# Reading an antibody interface on a clostridial RNA-binding protein

Our target is an RNA-binding protein from Clostridia, or possibly one domain of it. The site spans its N-terminal residues, two strands, adjoining loops and parts of its helices, mixing basic side chains with hydrophobic patches.

Target sequence: MEKRIMVGQIVKSKSGRDQGRYFLVSRISPEQKSVFLVDGDKRLLNNPKKKNLCHVQVTKMIAREIAEKIQKGVAPCDQEIKRYLKESKVD

Starting antibody Fv: VH: QVQLVQSGAEVKKPGASVKVSCKASGYTSTYSEINWVRQAPGQGLEWMGDILVETGTRQYDKKFQGRVTMTRDTSISTAYMELSRLRSDDTAVYYCARASEYSIYGYKHIVWGQGTTVTVSS VL: DIQMTQSPSFLSASVGDRVTITCRASQGILKNLAWYQQKPEKAPKRLIYAASNLSSGVPSRFSGSGSGTEFTLTISSLQPEDFATYYCQQQFDLPSTFGQGTKLEIK

Here is the predicted structure of the unmutated complex.
Amino acid sequence: MEKRIMVGQIVKSKSGRDQGRYFLVSRISPEQKSVFLVDGDKRLLNNPKKKNLCHVQVTKMIAREIAEKIQKGVAPCDQEIKRYLKESKVD
Amino acid sequence: QVQLVQSGAEVKKPGASVKVSCKASGYTSTYSEINWVRQAPGQGLEWMGDILVETGTRQYDKKFQGRVTMTRDTSISTAYMELSRLRSDDTAVYYCARASEYSIYGYKHIVWGQGTTVTVSS
Amino acid sequence: DIQMTQSPSFLSASVGDRVTITCRASQGILKNLAWYQQKPEKAPKRLIYAASNLSSGVPSRFSGSGSGTEFTLTISSLQPEDFATYYCQQQFDLPSTFGQGTKLEIK
């Protein structure tokens, strides 16, 4: 995989019941083969979905303000994650 | 406010390398993304890759993987793109573009360098 | 890769005309689309980002719309300085591909 992956990046699920849905990466596993996904709605920060990187499409979209909070150790709220994903999709 | 000045035109032979610089002047933020885009004569725009200024992390179009290296030196506000093993079809104008001030809709500001012509001929 | 197809490739119009350029993505890109104007021997200038947001300093006669796979750039009343080549670019997935361009010429 030649694409970078980082906290705050937006990915699209390629498998499972959530196939086709978009999520924010809240955490990356230490071995960097899995990502922890949230949407601020059904997958909250305190209960993310773990997925292998091969099961997500990594996009160029990065929620930079949210990523900055996570990097500083400041928890973003689930509402701002939900809003980011909603406003990045369709009006 | 921010201006991007690129290094001068280059003439290279096949097999050589070229390194294009892109220097920002004026006030700049480390929370920026530098994109490299090229345009062959009479052709459209082609995205090559980008680099995040804050982290130095980069990503490339797979077309250039193994031949391109994008770097930056934050102490002199300069980004670099190096393309190796040049071919005649690498002849193009190479642009850097700096995107900054991110909102939920993407980057509010973008500034382009003037372009660097690279000619690859035998 | 996501292919971006512009139509028309060439457009001839008069000052004062309303002009519409279309960009189609080979797969959904949400609203992650930018429009650029490029004059000969100049760097591109971004007009629109995120499908419909006007970039700073761009005249209000330019507007963008669309989401998913179909997008439009509209110039409501063409001015002499608007004769240029226009590109769309998707900013959703890598590589961040451009359309092939639309050359807008004076009639």

Every structure and outcome here is a computed prediction, not a laboratory measurement. HC and LC mark the antibody's heavy and light chains, and each chain is numbered sequentially. Each variant is built on, and compared with, the best design so far, which we call the template.

## Around target R4, K60 and R64

HC L52 rests against target R4, M6 and R64, while HC T57 only grazes R4. If you tried HC L52D with HC T57L, what would you anticipate for binding?

Prediction: A decline. The variant has no reliable pose, so we cannot read its contacts. Losing leucine's nonpolar surface may outweigh placing an acid near arginines, but either mutation could be responsible.

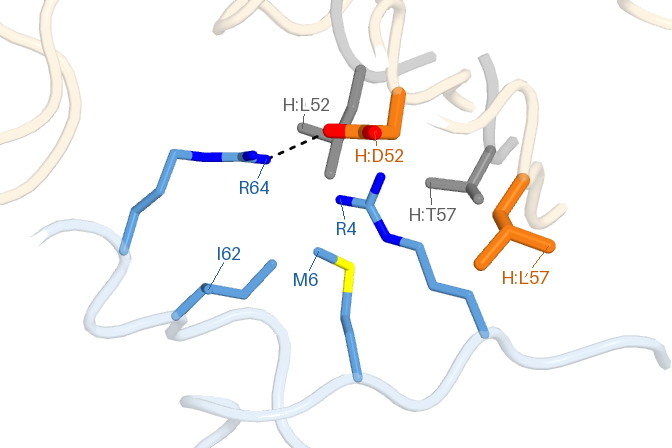
HC L52D and T57L beside target R4, M6 and R64, with old side chains gray, new ones orange and target residues blue. Only one of the repeated predictions is pictured each time, with dashes for its possible hydrogen bonds; the text counts only contacts that most of the models share.

HC E33 forms salt bridges with target R4, K60 and R64, and LC D93 with target K3. Can you tell me whether HC E33T with LC D93Y improves predicted affinity?

Prediction: No, affinity drops. No dependable pose emerges. Removing both acids probably weakens the charge match with this basic surface.

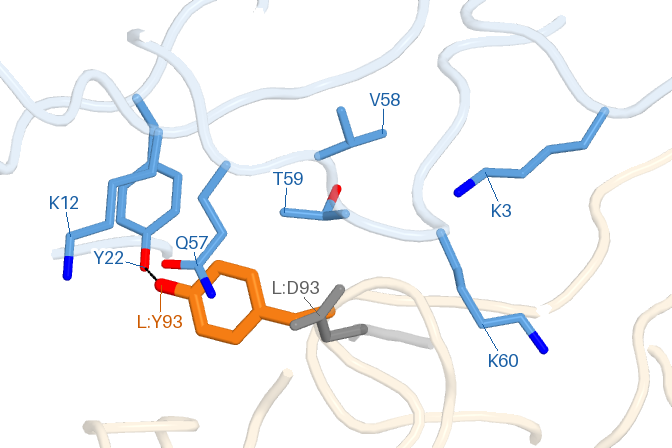
LC D93Y near target K3, Q57, V58 and K60.

HC N35 brushes target K60. HC Y102 lies against target R64 and hydrogen-bonds to the backbone of target I62. Is modelled binding lost with HC N35R and HC Y102A?

Prediction: Yes, binding declines. The antibody's placement is uncertain. Arginine may crowd or repel the target lysine, and alanine cannot reproduce tyrosine's contacts.

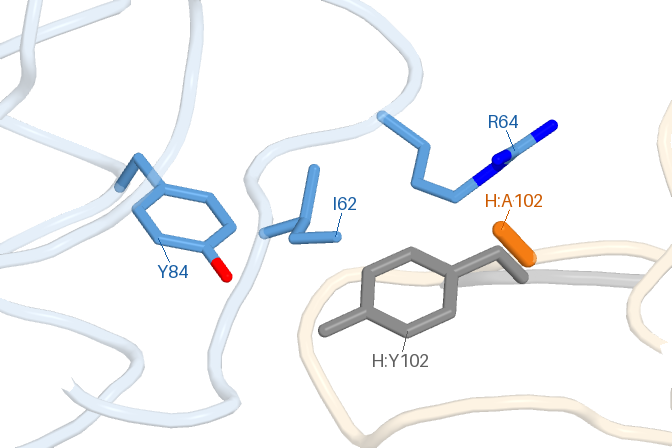
HC Y102A with target I62, R64 and Y84.

HC D50 pairs with target R4 and K60, which HC E33 engages along with R64. Is predicted binding worse or better with HC E33Y and HC D50M?

Prediction: Worse. We have no trustworthy structure, but neutral side chains cannot form salt bridges, which again suggests that the basic patch favors acidic partners.

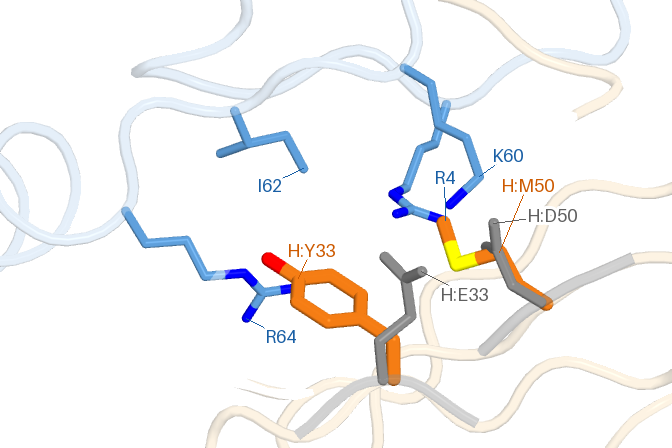
HC E33Y and D50M laid onto the template's pose, beside target R4, K60 and R64.

HC I104 sits against helical target residues Y84 and E87, and HC L52 against target R4, M6 and R64. Is HC L52N with HC I104L likely to harm binding?

Prediction: Yes, likely very harmful. The pose is unresolved. A polar residue again replaces HC L52, though the altered branching at HC 104 could matter too.

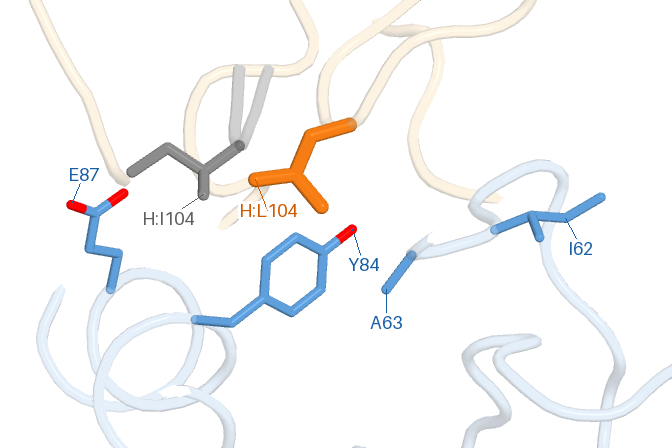
HC I104L among target I62, A63, Y84 and E87.

LC S96, in CDR-L3, touches target K60. What would you expect from LC S96N?

Prediction: An improvement, and this becomes the template. Asparagine hydrogen-bonds to K60, plausibly because its amide reaches farther than serine's hydroxyl. That appears to outweigh lost packing between HC L52 and target R64, and between LC L94 and K60.

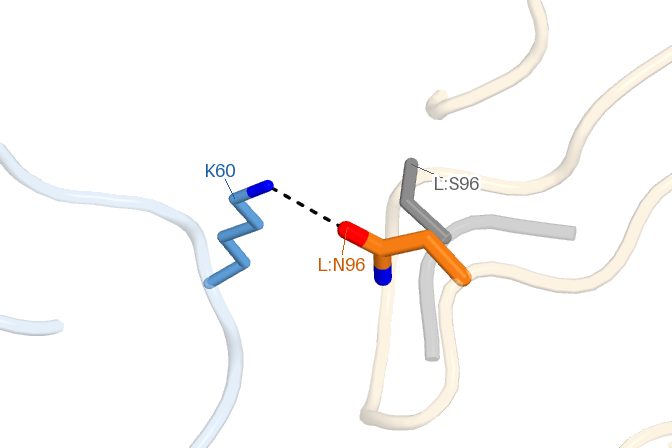
LC S96N next to target K60.

## CDR-H3 and its neighbors

LC F92 nestles against target Y22, T59 and M61, and shares a backbone hydrogen bond with target K60. HC I104 still meets target Y84 and E87. Do HC I104Y and LC F92M improve predicted affinity?

Prediction: No, affinity drops sharply. Without a credible pose, we can only infer that tyrosine is awkward beside the helix, or that flexible methionine replaces a flat ring poorly.

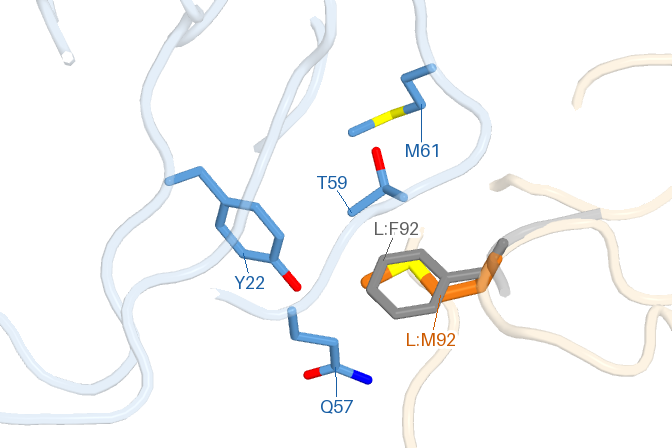
LC F92M with target Y22, Q57, T59 and M61.

Recall that HC D50 bridges to target R4 and K60, while HC I104 contacts target Y84 and E87. Is modelled binding lost with HC D50Y and HC I104Y?

Prediction: Yes, binding declines steeply. No clear arrangement emerges. The lost charge and the added bulk are both possible causes.

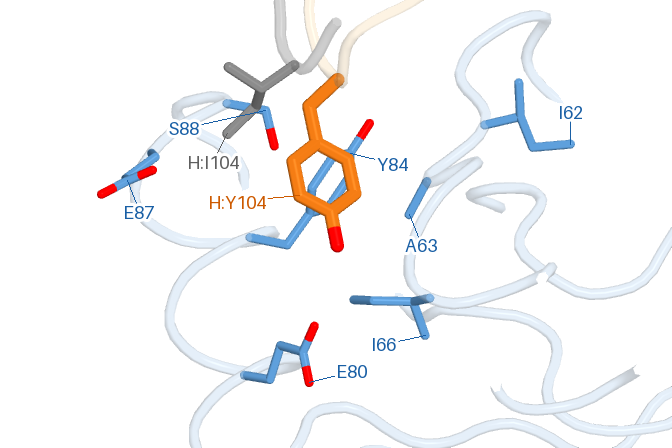
HC I104Y laid onto the template's pose, near target I62, Y84, E87 and S88.

HC Y102 leans on target I62 and R64 and hydrogen-bonds to the I62 backbone. Is predicted binding worse or better with HC Y102R?

Prediction: Much worse. The antibody cannot be placed reliably, so there are no contacts to explain why arginine fares poorly in this template.

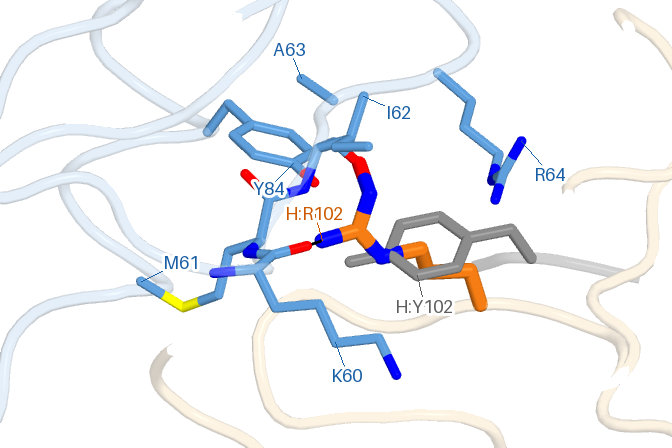
HC Y102R beside target K60, I62, R64 and Y84.

HC Y31 now only skims target R64 and E68, and HC Y102 still contacts target I62 and R64. Is HC Y31F with HC Y102R likely to harm binding?

Prediction: No, likely beneficial, and both join the template. HC F31 packs against R64, while HC R102 touches I62 and hydrogen-bonds to the target K60 backbone. LC F92 gains contact with target Q57, though HC L52 leaves target M6 and HC Y107 loses its hydrogen bond to R64.

Notice that only the hydroxyl at HC 31 separates this variant from the previous one. Perhaps phenylalanine takes over the packing on R64 that HC Y102 supplies, making the arginine acceptable. We do not know how HC Y31F fares alone.

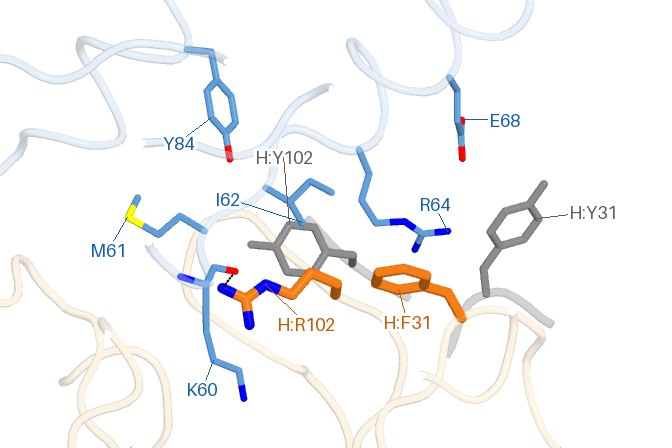
HC Y102R and Y31F with target K60, I62, R64 and E68.

## CDR-L3 and the target's C-terminal helix

LC F92 lies on target Y22, Q57 and T59, and both its backbone and LC N96 hydrogen-bond to target K60. If you tried LC F92E with LC N96Y, what would you anticipate?

Prediction: A large decline. The pose is uncertain. Glutamate probably gives up the ring's packing, and tyrosine may be too large for the space beside K60.

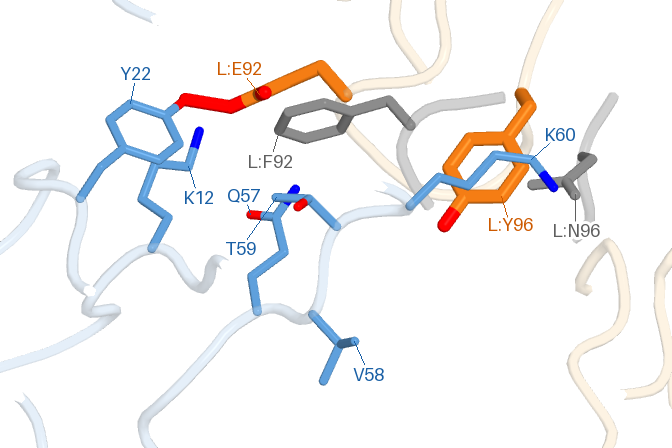
LC F92E and N96Y near target Y22, Q57, T59 and K60.

HC I104 now rests on target Y84, and LC N96 holds target K60. Would you say HC I104Y with LC N96S improves predicted affinity?

Prediction: No, affinity falls a long way. No settled pose appears. Serine presumably surrenders the hydrogen bond. Tyrosine at HC 104 again accompanies a steep fall, but never without another mutation.

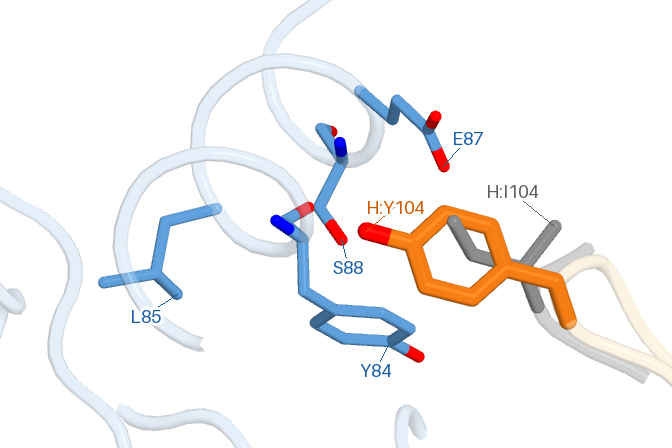
HC I104Y laid onto the template's pose, beside target Y84, L85, E87 and S88.

LC K31 has no persistent contact here, whereas LC F92 covers target Y22, Q57 and T59. Is modelled binding lost with LC K31A and LC F92Y?

Prediction: Yes, binding declines severely. The geometry is unreliable. The added hydroxyl may fit badly, or the lysine may still matter, since it pairs with target D91 in the starting design.

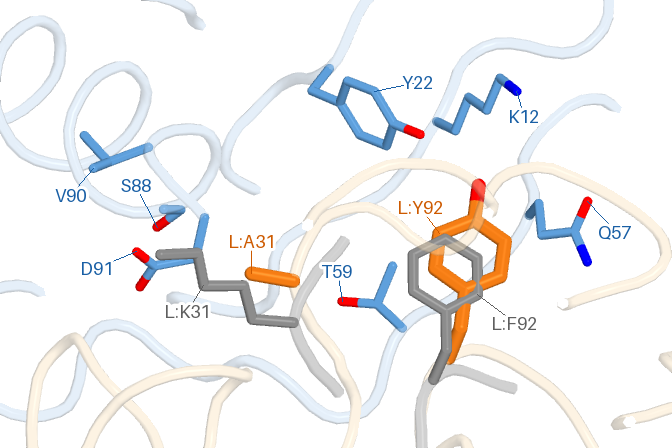
LC F92Y and K31A with target Y22, Q57, T59, V90 and D91.

HC R102 touches target I62 and bonds to the target K60 backbone. LC D93 forms a salt bridge with target K3 and a hydrogen bond with target Q57. Is predicted binding worse or better with HC R102L and LC D93T?

Prediction: Far worse. Leucine keeps only the I62 contact, and threonine bonds instead to the target V58 backbone. HC Q65 reaches target M1 and HC Y105 bonds to the target E87 backbone, while LC L94 leaves K3. The new contacts apparently cannot offset the losses.

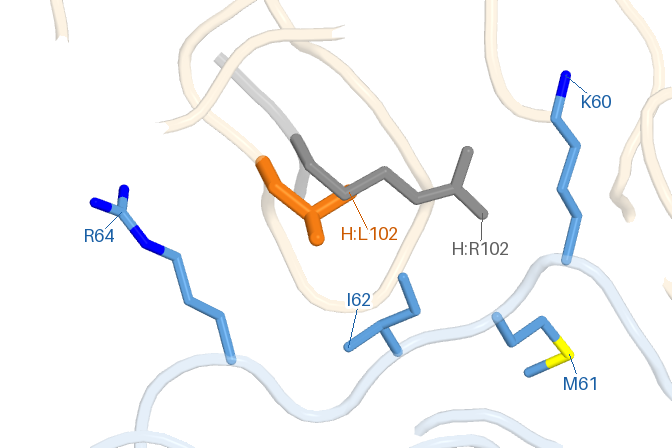
HC R102L among target K60, M61, I62 and R64.

LC P95 makes no lasting contact with the target. Is LC P95S likely to harm binding?

Prediction: No, likely beneficial, so we carry it forward. Serine makes no lasting contact either, but LC L94 now meets target V58 and HC Y107 hydrogen-bonds to target K60, while LC D93 loses its bridge to target K3. Releasing proline's backbone constraint may let the loop settle differently.

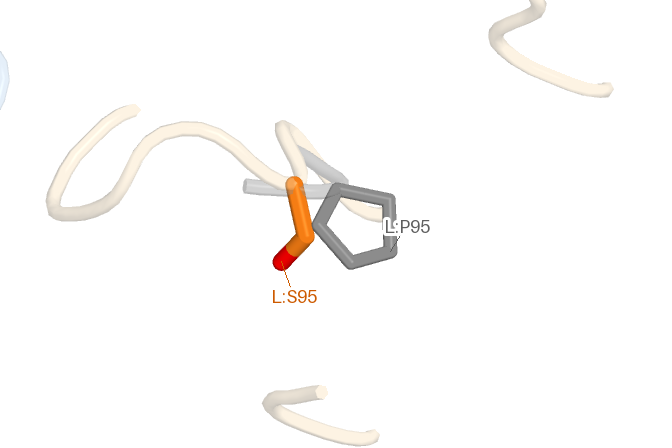
LC P95S, with no target residue near enough to draw.

In this template, HC I104 touches target S88 and LC D93 rests against target Q57. What would you expect from HC I104R with LC D93G?

Prediction: An improvement, and both are kept. Arginine lies along target Y84, E87 and S88, forms a salt bridge with E87, and hydrogen-bonds to S88 and the Y84 backbone. Glycine only brushes target V58 and K60, but neighboring LC L94 gains a backbone hydrogen bond to K60. Meanwhile, HC E33 and Y107 lose their bonds to K60, as does HC Q59 to the target R4 backbone. Arginine's long stem and charged tip seem suited to this helix, though glycine's flexibility may contribute too.

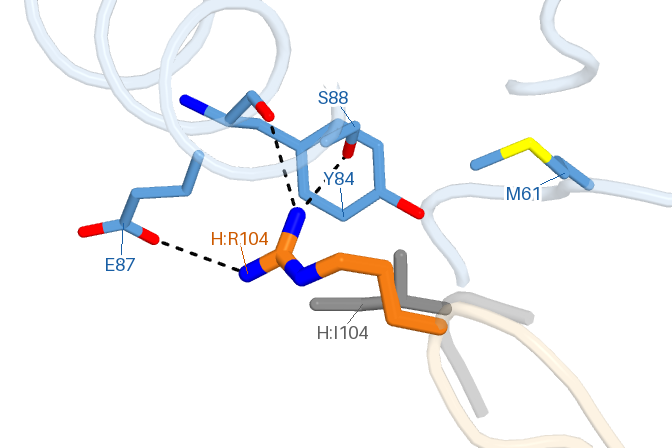
HC I104R with target M61, Y84, E87 and S88.

## The whole interface

This last variant is the best overall, with a confidently modelled interface and predicted binding far better than the start's. It carries HC Y31F, Y102R and I104R, and LC D93G, P95S and S96N.

Final sequence: VH: QVQLVQSGAEVKKPGASVKVSCKASGYTSTFSEINWVRQAPGQGLEWMGDILVETGTRQYDKKFQGRVTMTRDTSISTAYMELSRLRSDDTAVYYCARASERSRYGYKHIVWGQGTTVTVSS VL: DIQMTQSPSFLSASVGDRVTITCRASQGILKNLAWYQQKPEKAPKRLIYAASNLSSGVPSRFSGSGSGTEFTLTISSLQPEDFATYYCQQQFGLSNTFGQGTKLEIK

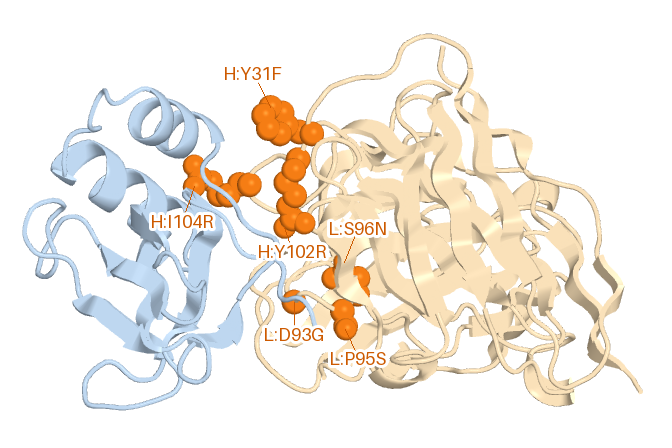
The final complex, with the target pale blue, the antibody pale orange and side chains that differ from the start as orange spheres.

So what does this target want? The predictions favor acids at HC 33 and 50 facing the basic patch of target R4 and K60, with leucine at HC 52 against R4 and asparagine at LC 96 bonding to K60. They favor phenylalanine at LC 92 on target Y22, T59 and M61, followed in the loop by serine at LC 95. Arginine at HC 104 suits the helix around target E87, at least alongside glycine at LC 93. Arginine at HC 102 is favored only with phenylalanine at HC 31, which covers target R64.

The predictions discourage removing those HC acids, making HC 52 polar, replacing LC F92, putting alanine or leucine at HC 102, or placing tyrosine at HC 104 or LC 96. These cautions all come from paired mutations, so the blame on any single position remains an inference.